Designing a minibinder against a rhodanese-like protein from Brachyspira pilosicoli

The target was a rhodanese-like domain-containing protein from Brachyspira pilosicoli, possibly represented here by a single domain. The binder was a helical miniprotein of 83 residues.

Target sequence: MTLDNGVIVLTPSEFEKKMQELDEFTIIDVRTELEHNYEGMIENSLLIDFLRPRVFKREIEKLDKNNIYLIYCSVGKLGIDAASYMKSVGFENLYVLEGGLKAWNKYLGDDTKVSKFSREEIIEKRKNL

Starting binder sequence: MSDLDYMVEMLADFFGLDPEEAREARRRLRRYARRMPRRSVRILARFARRVRRKRRRGEVMIDIDEEEYELLQELYLNVVRPQ

This is the structural model for those sequences.
Amino acid sequence: MTLDNGVIVLTPSEFEKKMQELDEFTIIDVRTELEHNYEGMIENSLLIDFLRPRVFKREIEKLDKNNIYLIYCSVGKLGIDAASYMKSVGFENLYVLEGGLKAWNKYLGDDTKVSKFSREEIIEKRKNL
Amino acid sequence: MSDLDYMVEMLADFFGLDPEEAREARRRLRRYARRMPRRSVRILARFARRVRRKRRRGEVMIDIDEEEYELLQELYLNVVRPQ
């Protein structure tokens, strides 16, 4: 499905097929570090937290705007928001995972391609920062 | 809408809560907020109202300062994804 601004929204099966078809692409996780660590991530994702706008803007400036980006969040809403911002600053090839990581895990039938940390591990890691 | 309602709406927005998850988060937040400093609860309530206002204007990127961000992460760990 293509949004009015040209961002393309893919079902989990379409998202997986897109990854198989493309020679080069970058997967961007726009969730927070806690979500990433606690709920897991798609393998080889680059984490760029959309809830930290200065960090998000700085990190996407390092990216080639003509490359292909596959973007996801937990359930899809923030992924669309992040992709819409990237489109507004000149990114051309933007795909968003419909239903986010929640839909992705349901599609896969388990979290075998997703790493996560327990609540205790997250709390302990924050103590050492 | 109450301050609690605004805060739950914000959590649902940022963390992708469905209606059942939002109802459960509401119950947990009511309990958890009693243990939080009053100043922290006021910051969250004002933050949640700002988020709603900006979303109604169609804004996709919302500035979040460090204190708001840390409180949001505290709610994630204790209200959205508790043990």

The site on the target spanned both helices and loops. It offered nonpolar and aromatic side chains, including L34, Y38, F50, L51, F56 and Y85, among charged ones such as E39, D49, R52, D81, R119 and R126. All structures and outcomes below were computed rather than measured, with each mutation's effect judged from a prediction of the complex. Every variant was made from the best design so far and compared with it.

1. The binder's I64, a loop residue, rested against the target's L51 before the mutation I64→D. Predicted affinity decreased. The aspartate formed a salt bridge with the target's R52 instead, while the bridge from binder R55 to target D81 disappeared. An exposed ion pair competes with water, and probably could not repay the lost hydrophobic contact. I64 was kept.

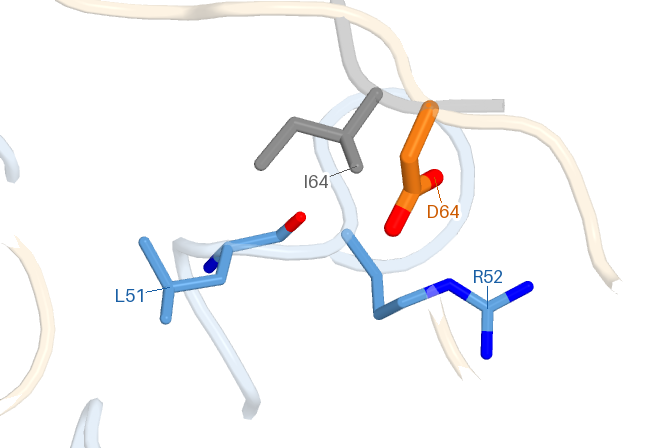
Binder mutation I64→D near target L51 and R52, with the old side chain in gray, the new one in orange and target residues in blue. Throughout, dashed lines are the polar contacts of just the one model drawn; a bond that most other predictions lack is treated as absent in the text.

2. Q73→V altered a helix 4 residue of the binder that lay against the target's T32 and L34. The change was predicted to destabilize the complex. Valine still met L34 but no longer reached T32. Its short reach may have been the cause, and branching at the β-carbon also makes valine a poor helix former. The mutation was dropped.

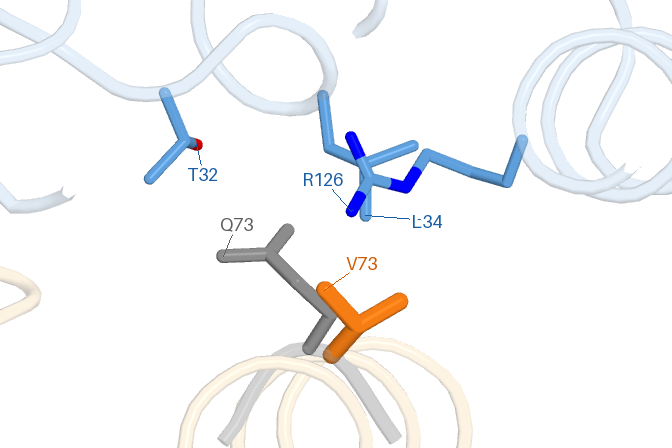
Binder mutation Q73→V beside target T32, L34 and R126.

3. In the binder's helix 2, A33 had no consistent contact with the target. With A33→E, predicted binding was improved. The glutamate made no lasting contact either, so the interface did not explain the gain, though an effect on the binder's own arginine-rich helix was conceivable. E33 was carried forward.

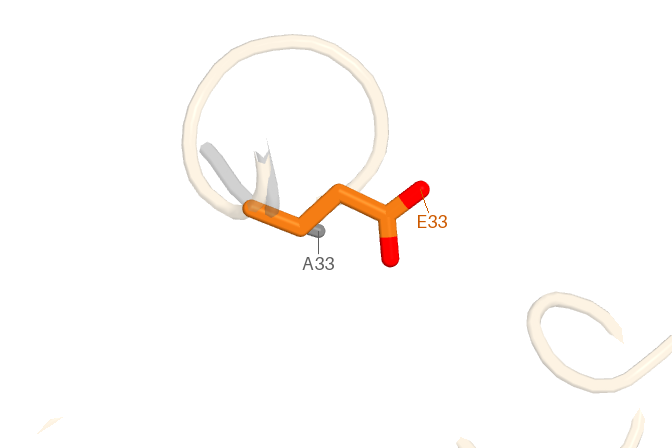
Binder mutation A33→E, with no target residue near enough to be drawn.

4. F15→R + Y69→D replaced two aromatic residues of the binder. F15, in helix 1, had leaned on the target's E35, while Y69, in helix 4, had contacted the target's T32, L51 and R52 and hydrogen-bonded to its D49. Predicted affinity fell sharply. The binder could no longer be placed reliably, so no new contacts could be read. Swapping two rings for charges plausibly removed much of the packing, but the blame could not be divided between them. Neither mutation was retained.

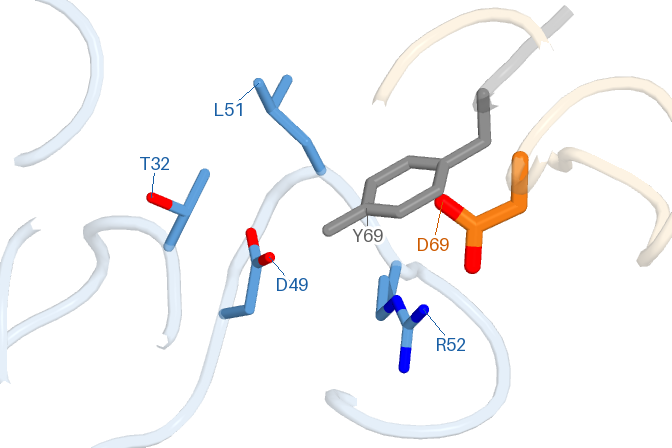
Binder mutation Y69→D with target T32, D49, L51 and R52.

5. L77→H changed a binder residue in helix 4 whose side chain sat on the target's L34 and whose backbone hydrogen-bonded to the target's R119. The modelled interface deteriorated greatly. Histidine lay against target Y38 instead, and binder E70 lost its salt bridge to target R126. A flat, polar ring was probably a poor substitute for leucine on this nonpolar patch. L77 stayed.

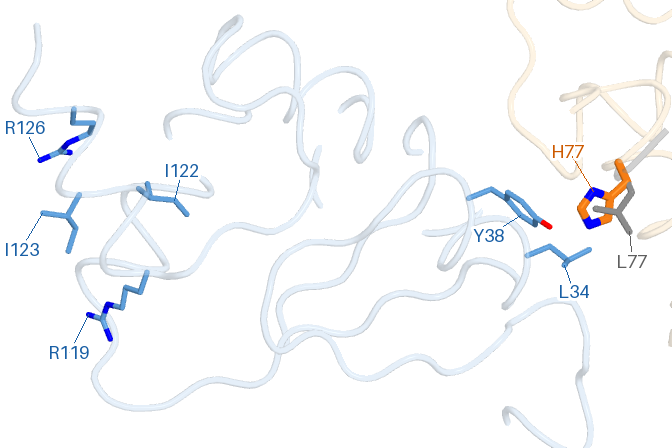
Binder mutation L77→H among target L34, Y38, R119, I122, I123 and R126.

6. Two binder loop positions changed in V60→A + R81→L. V60 had touched the target's D81, and R81 had rested on the target's Y38 while pairing with its E39. Predicted binding was essentially unchanged. Alanine kept the D81 contact, leucine lay against target Y38 and R119, and binder Q83 left Y38. The salt bridge to E39 thus looked dispensable, although opposing effects of the two mutations could have cancelled. The pair was not adopted.

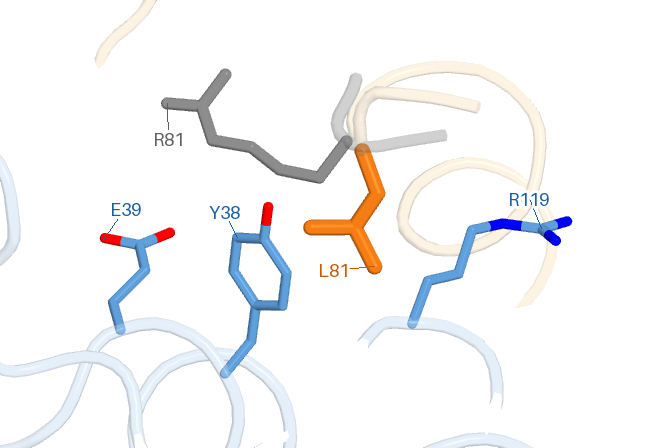
Binder mutation R81→L near target Y38, E39 and R119.

7. The binder's last residue, which lay on the target's Y38, was mutated by Q83→R. Predicted affinity held about level. Arginine only grazed target Y38 and R119, while binder L77 picked up a contact with target I122. Chain ends are often mobile, which may be why the added charge mattered little. Q83 remained.

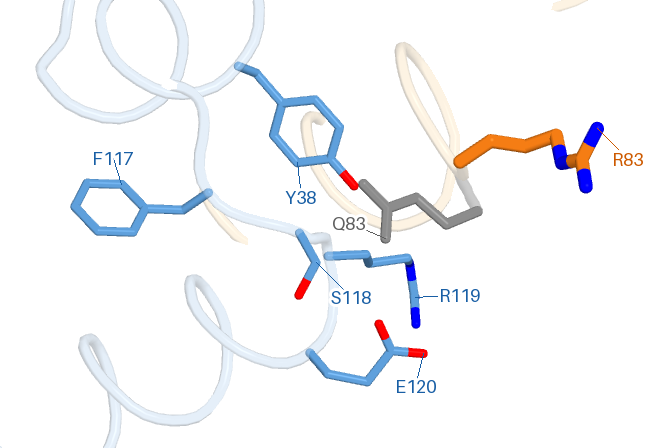
Binder mutation Q83→R with target Y38, F117, S118, R119 and E120.

8. Y69→F removed only the hydroxyl from the binder tyrosine that hydrogen-bonded to the target's D49 and contacted its T32, L51 and R52. Predicted binding was reduced. Of those partners, phenylalanine kept just R52, and the salt bridge from binder R55 to target D81 was also lost. The hydroxyl seemed to provide both a hydrogen bond and a tether that positioned the ring. Tyrosine was retained.

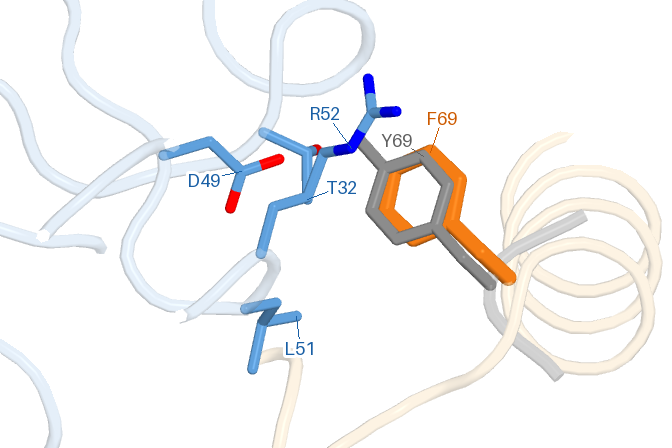
Binder mutation Y69→F beside target T32, D49, L51 and R52.

9. Q73→L returned to the helix 4 glutamine, which in the best design so far touched the target's T32, L34 and R126. The mutation was predicted to stabilize the complex. Leucine contacted both T32 and L34, and binder Y69 gained packing against target D49. Unlike valine, leucine combines a nonpolar surface with longer reach and a good fit to helices, which probably explained their opposite outcomes. L73 joined E33 in the design.

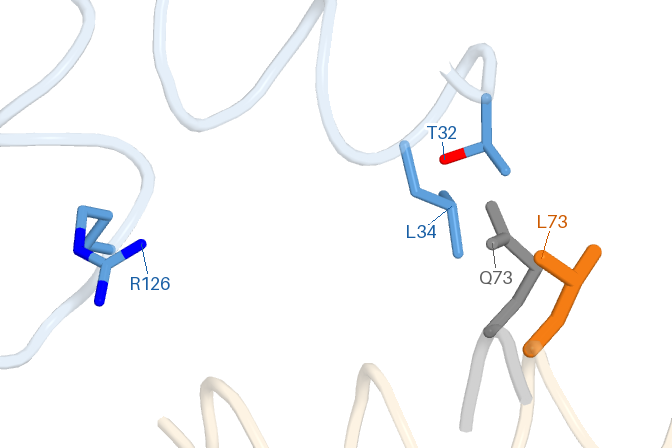
Binder mutation Q73→L beside target T32, L34 and R126.

10. F15→G removed the helix 1 side chain that the binder had laid against the target's E35. Predicted affinity decreased steeply. Glycine merely brushed target V75, and although a few contacts appeared elsewhere, binder L73, Y76 and L77 all lost their hold on target L34. The ring may therefore have supported the placement of helix 4, and glycine's flexibility could also have weakened helix 1. This agreed with variant 4, which also lacked the ring. F15 was kept.

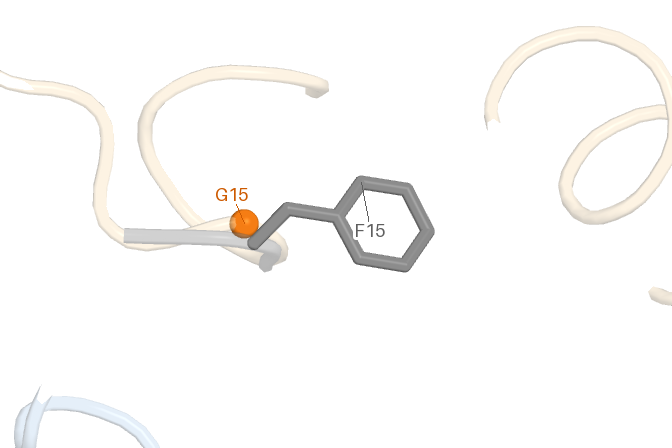
Binder mutation F15→G, with the old binder laid onto the new pose and no target residue near enough to be drawn.

11. Y76→F + L77→A altered neighbors in the binder's helix 4. Y76 had covered the target's L34, E35 and Y38 and hydrogen-bonded to its E39, while L77 had touched its L34. The modelled interface deteriorated. Phenylalanine preserved the packing without the hydrogen bond, alanine made no persistent contact, and binder D13 came close to the like-charged target D81. Any of these could have contributed, so neither mutation could be singled out. Both were discarded.

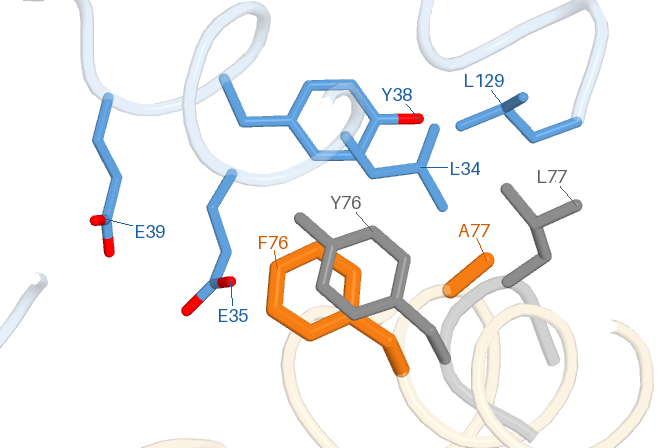
Binder mutations Y76→F + L77→A with target L34, E35, Y38, E39 and L129.

12. The binder's F14, in helix 1, sat against the target's L51 before F14→W enlarged its ring. Predicted affinity fell. Tryptophan kept L51 and also reached target L78, so the contacts did not account for the result. The larger ring may have fitted awkwardly, as touching more residues need not mean packing better. F14 stayed.

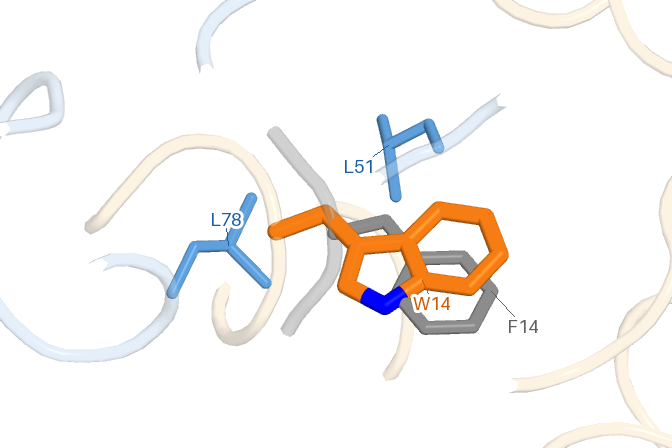
Binder mutation F14→W next to target L51 and L78.

13. Q83→M replaced the binder's terminal glutamine, which by then only skimmed the target's Y38. Predicted binding was much the same. Methionine settled on target R119, and binder R81 added packing against target E39. Together with variant 7, this suggested a tolerant position. The mutation was not carried forward.

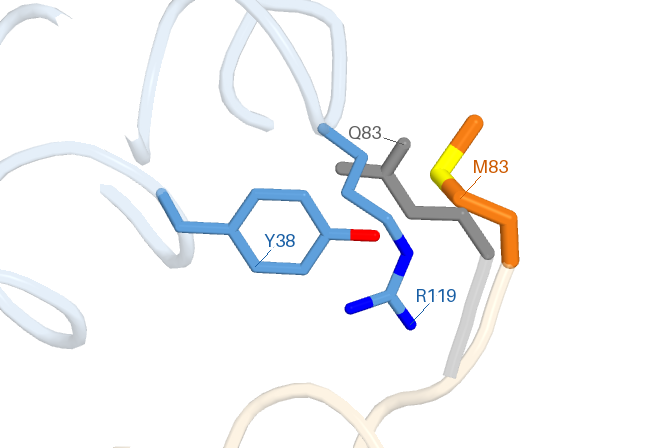
Binder mutation Q83→M near target Y38 and R119, with the old binder laid onto the new pose.

14. M61→W + Q83→A combined changes at a binder loop and the chain end. M61 had nestled among the target's F50, P53, F56, K57 and Y85, whereas Q83 had scarcely reached its Y38. The pair was predicted to destabilize the complex severely. Tryptophan contacted the same residues as methionine, and alanine touched target R119, so the contacts offered no clear explanation. Given the tolerance seen at position 83, crowding by tryptophan was the likelier cause, though it was not tested alone. Both mutations were dropped.

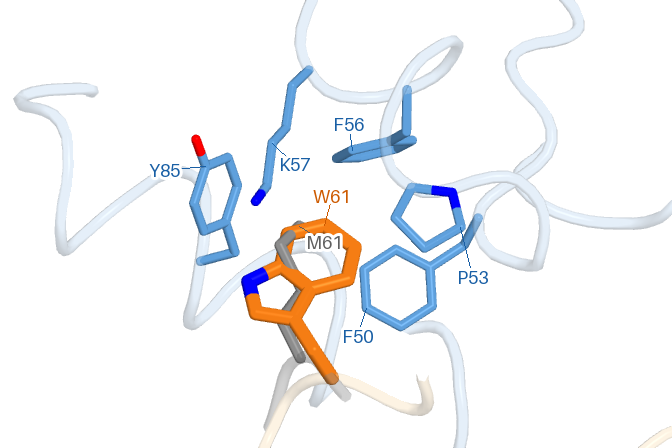
Binder mutation M61→W among target F50, P53, F56, K57 and Y85.

15. V80→I + R81→I changed the end of the binder's helix 4 and the loop after it. V80 had no regular partner on the target, and R81 formed a salt bridge with the target's E39. Predicted affinity rose. I80 still made no steady contact, but I81 lay against target Y38 and R119. Binder L77 gained target I122 and R126, and binder Q83 hydrogen-bonded to target R119. Closer nonpolar packing may have outweighed the lost ion pair. However, leucine at 81 had touched the same residues in variant 6, alongside V60→A, without a net gain, so the credit belonged to the pair. Both isoleucines were carried forward.

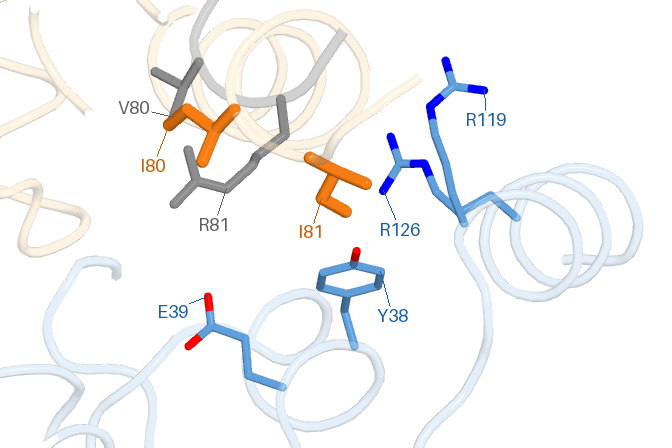
Binder mutations V80→I + R81→I with target Y38, E39, R119 and R126.

16. M61→F put a ring in place of the binder methionine held among the target's F50, P53, F56, K57 and Y85. Predicted affinity decreased. Phenylalanine kept all those neighbors, and binder Y76 gained contact with target Y38, but binder R55 lost its bridge to target D81 and binder Y69 left target L51. As with tryptophan, a rigid ring may have shifted the binder where flexible methionine could adapt to the pocket. M61 was retained.

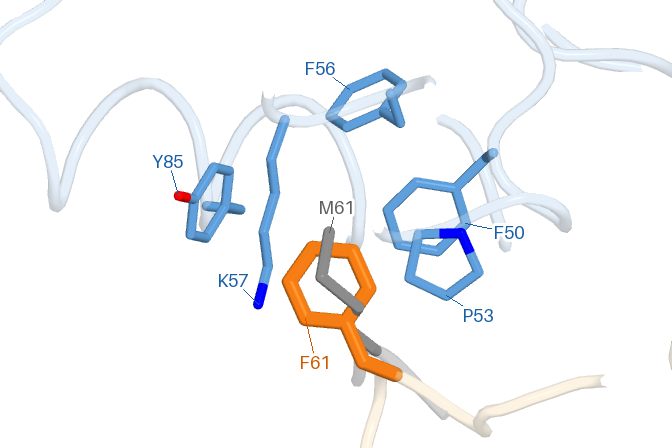
Binder mutation M61→F among target F50, P53, F56, K57 and Y85.

The best design overall was variant 15, carrying A33→E + Q73→L + V80→I + R81→I. Its interface was modelled with confidence, and its predicted binding was greatly improved over the start.

Final binder sequence: MSDLDYMVEMLADFFGLDPEEAREARRRLRRYERRMPRRSVRILARFARRVRRKRRRGEVMIDIDEEEYELLLELYLNVIIPQ

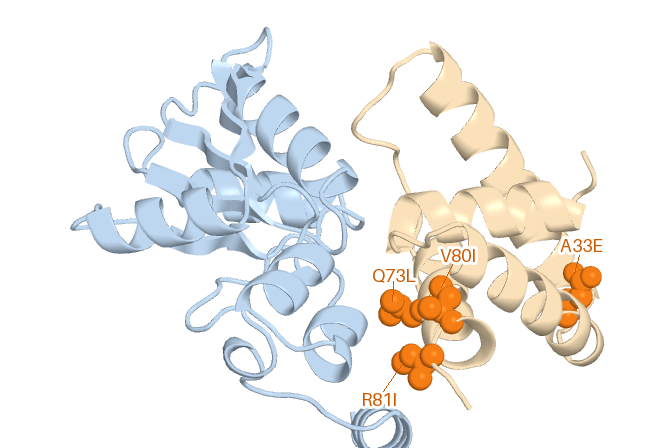
The whole final complex, with the target in pale blue, the binder in pale orange and side chains that differ from the start as orange spheres.

Against this target, the predictions favored well-fitted nonpolar side chains. On the binder's helix 4, that meant leucines at 73 and 77 around the target's L34, followed by the isoleucine pair at 80 and 81, with I81 on the target's Y38 and R119. Elsewhere they favored flexible methionine at binder position 61 in the pocket by target F50, F56 and Y85, along with binder F14 and I64 against target L51 and binder F15 by target E35.

Among polar groups, the predictions favored the binder's Y69 hydroxyl for target D49, and possibly its Y76 hydroxyl for target E39. Salt bridges such as binder E70 to target R126 and binder R55 to target D81 accompanied the best design but were not tested directly. Binder position 83 appeared tolerant, and glutamate at 33 helped without a visible contact. The changes to avoid in the binder were rings at 61, a larger ring at 14, loss of the ring at 15, a short branched residue at 73, and polar or charged replacements for the nonpolar residues at 64 and 77.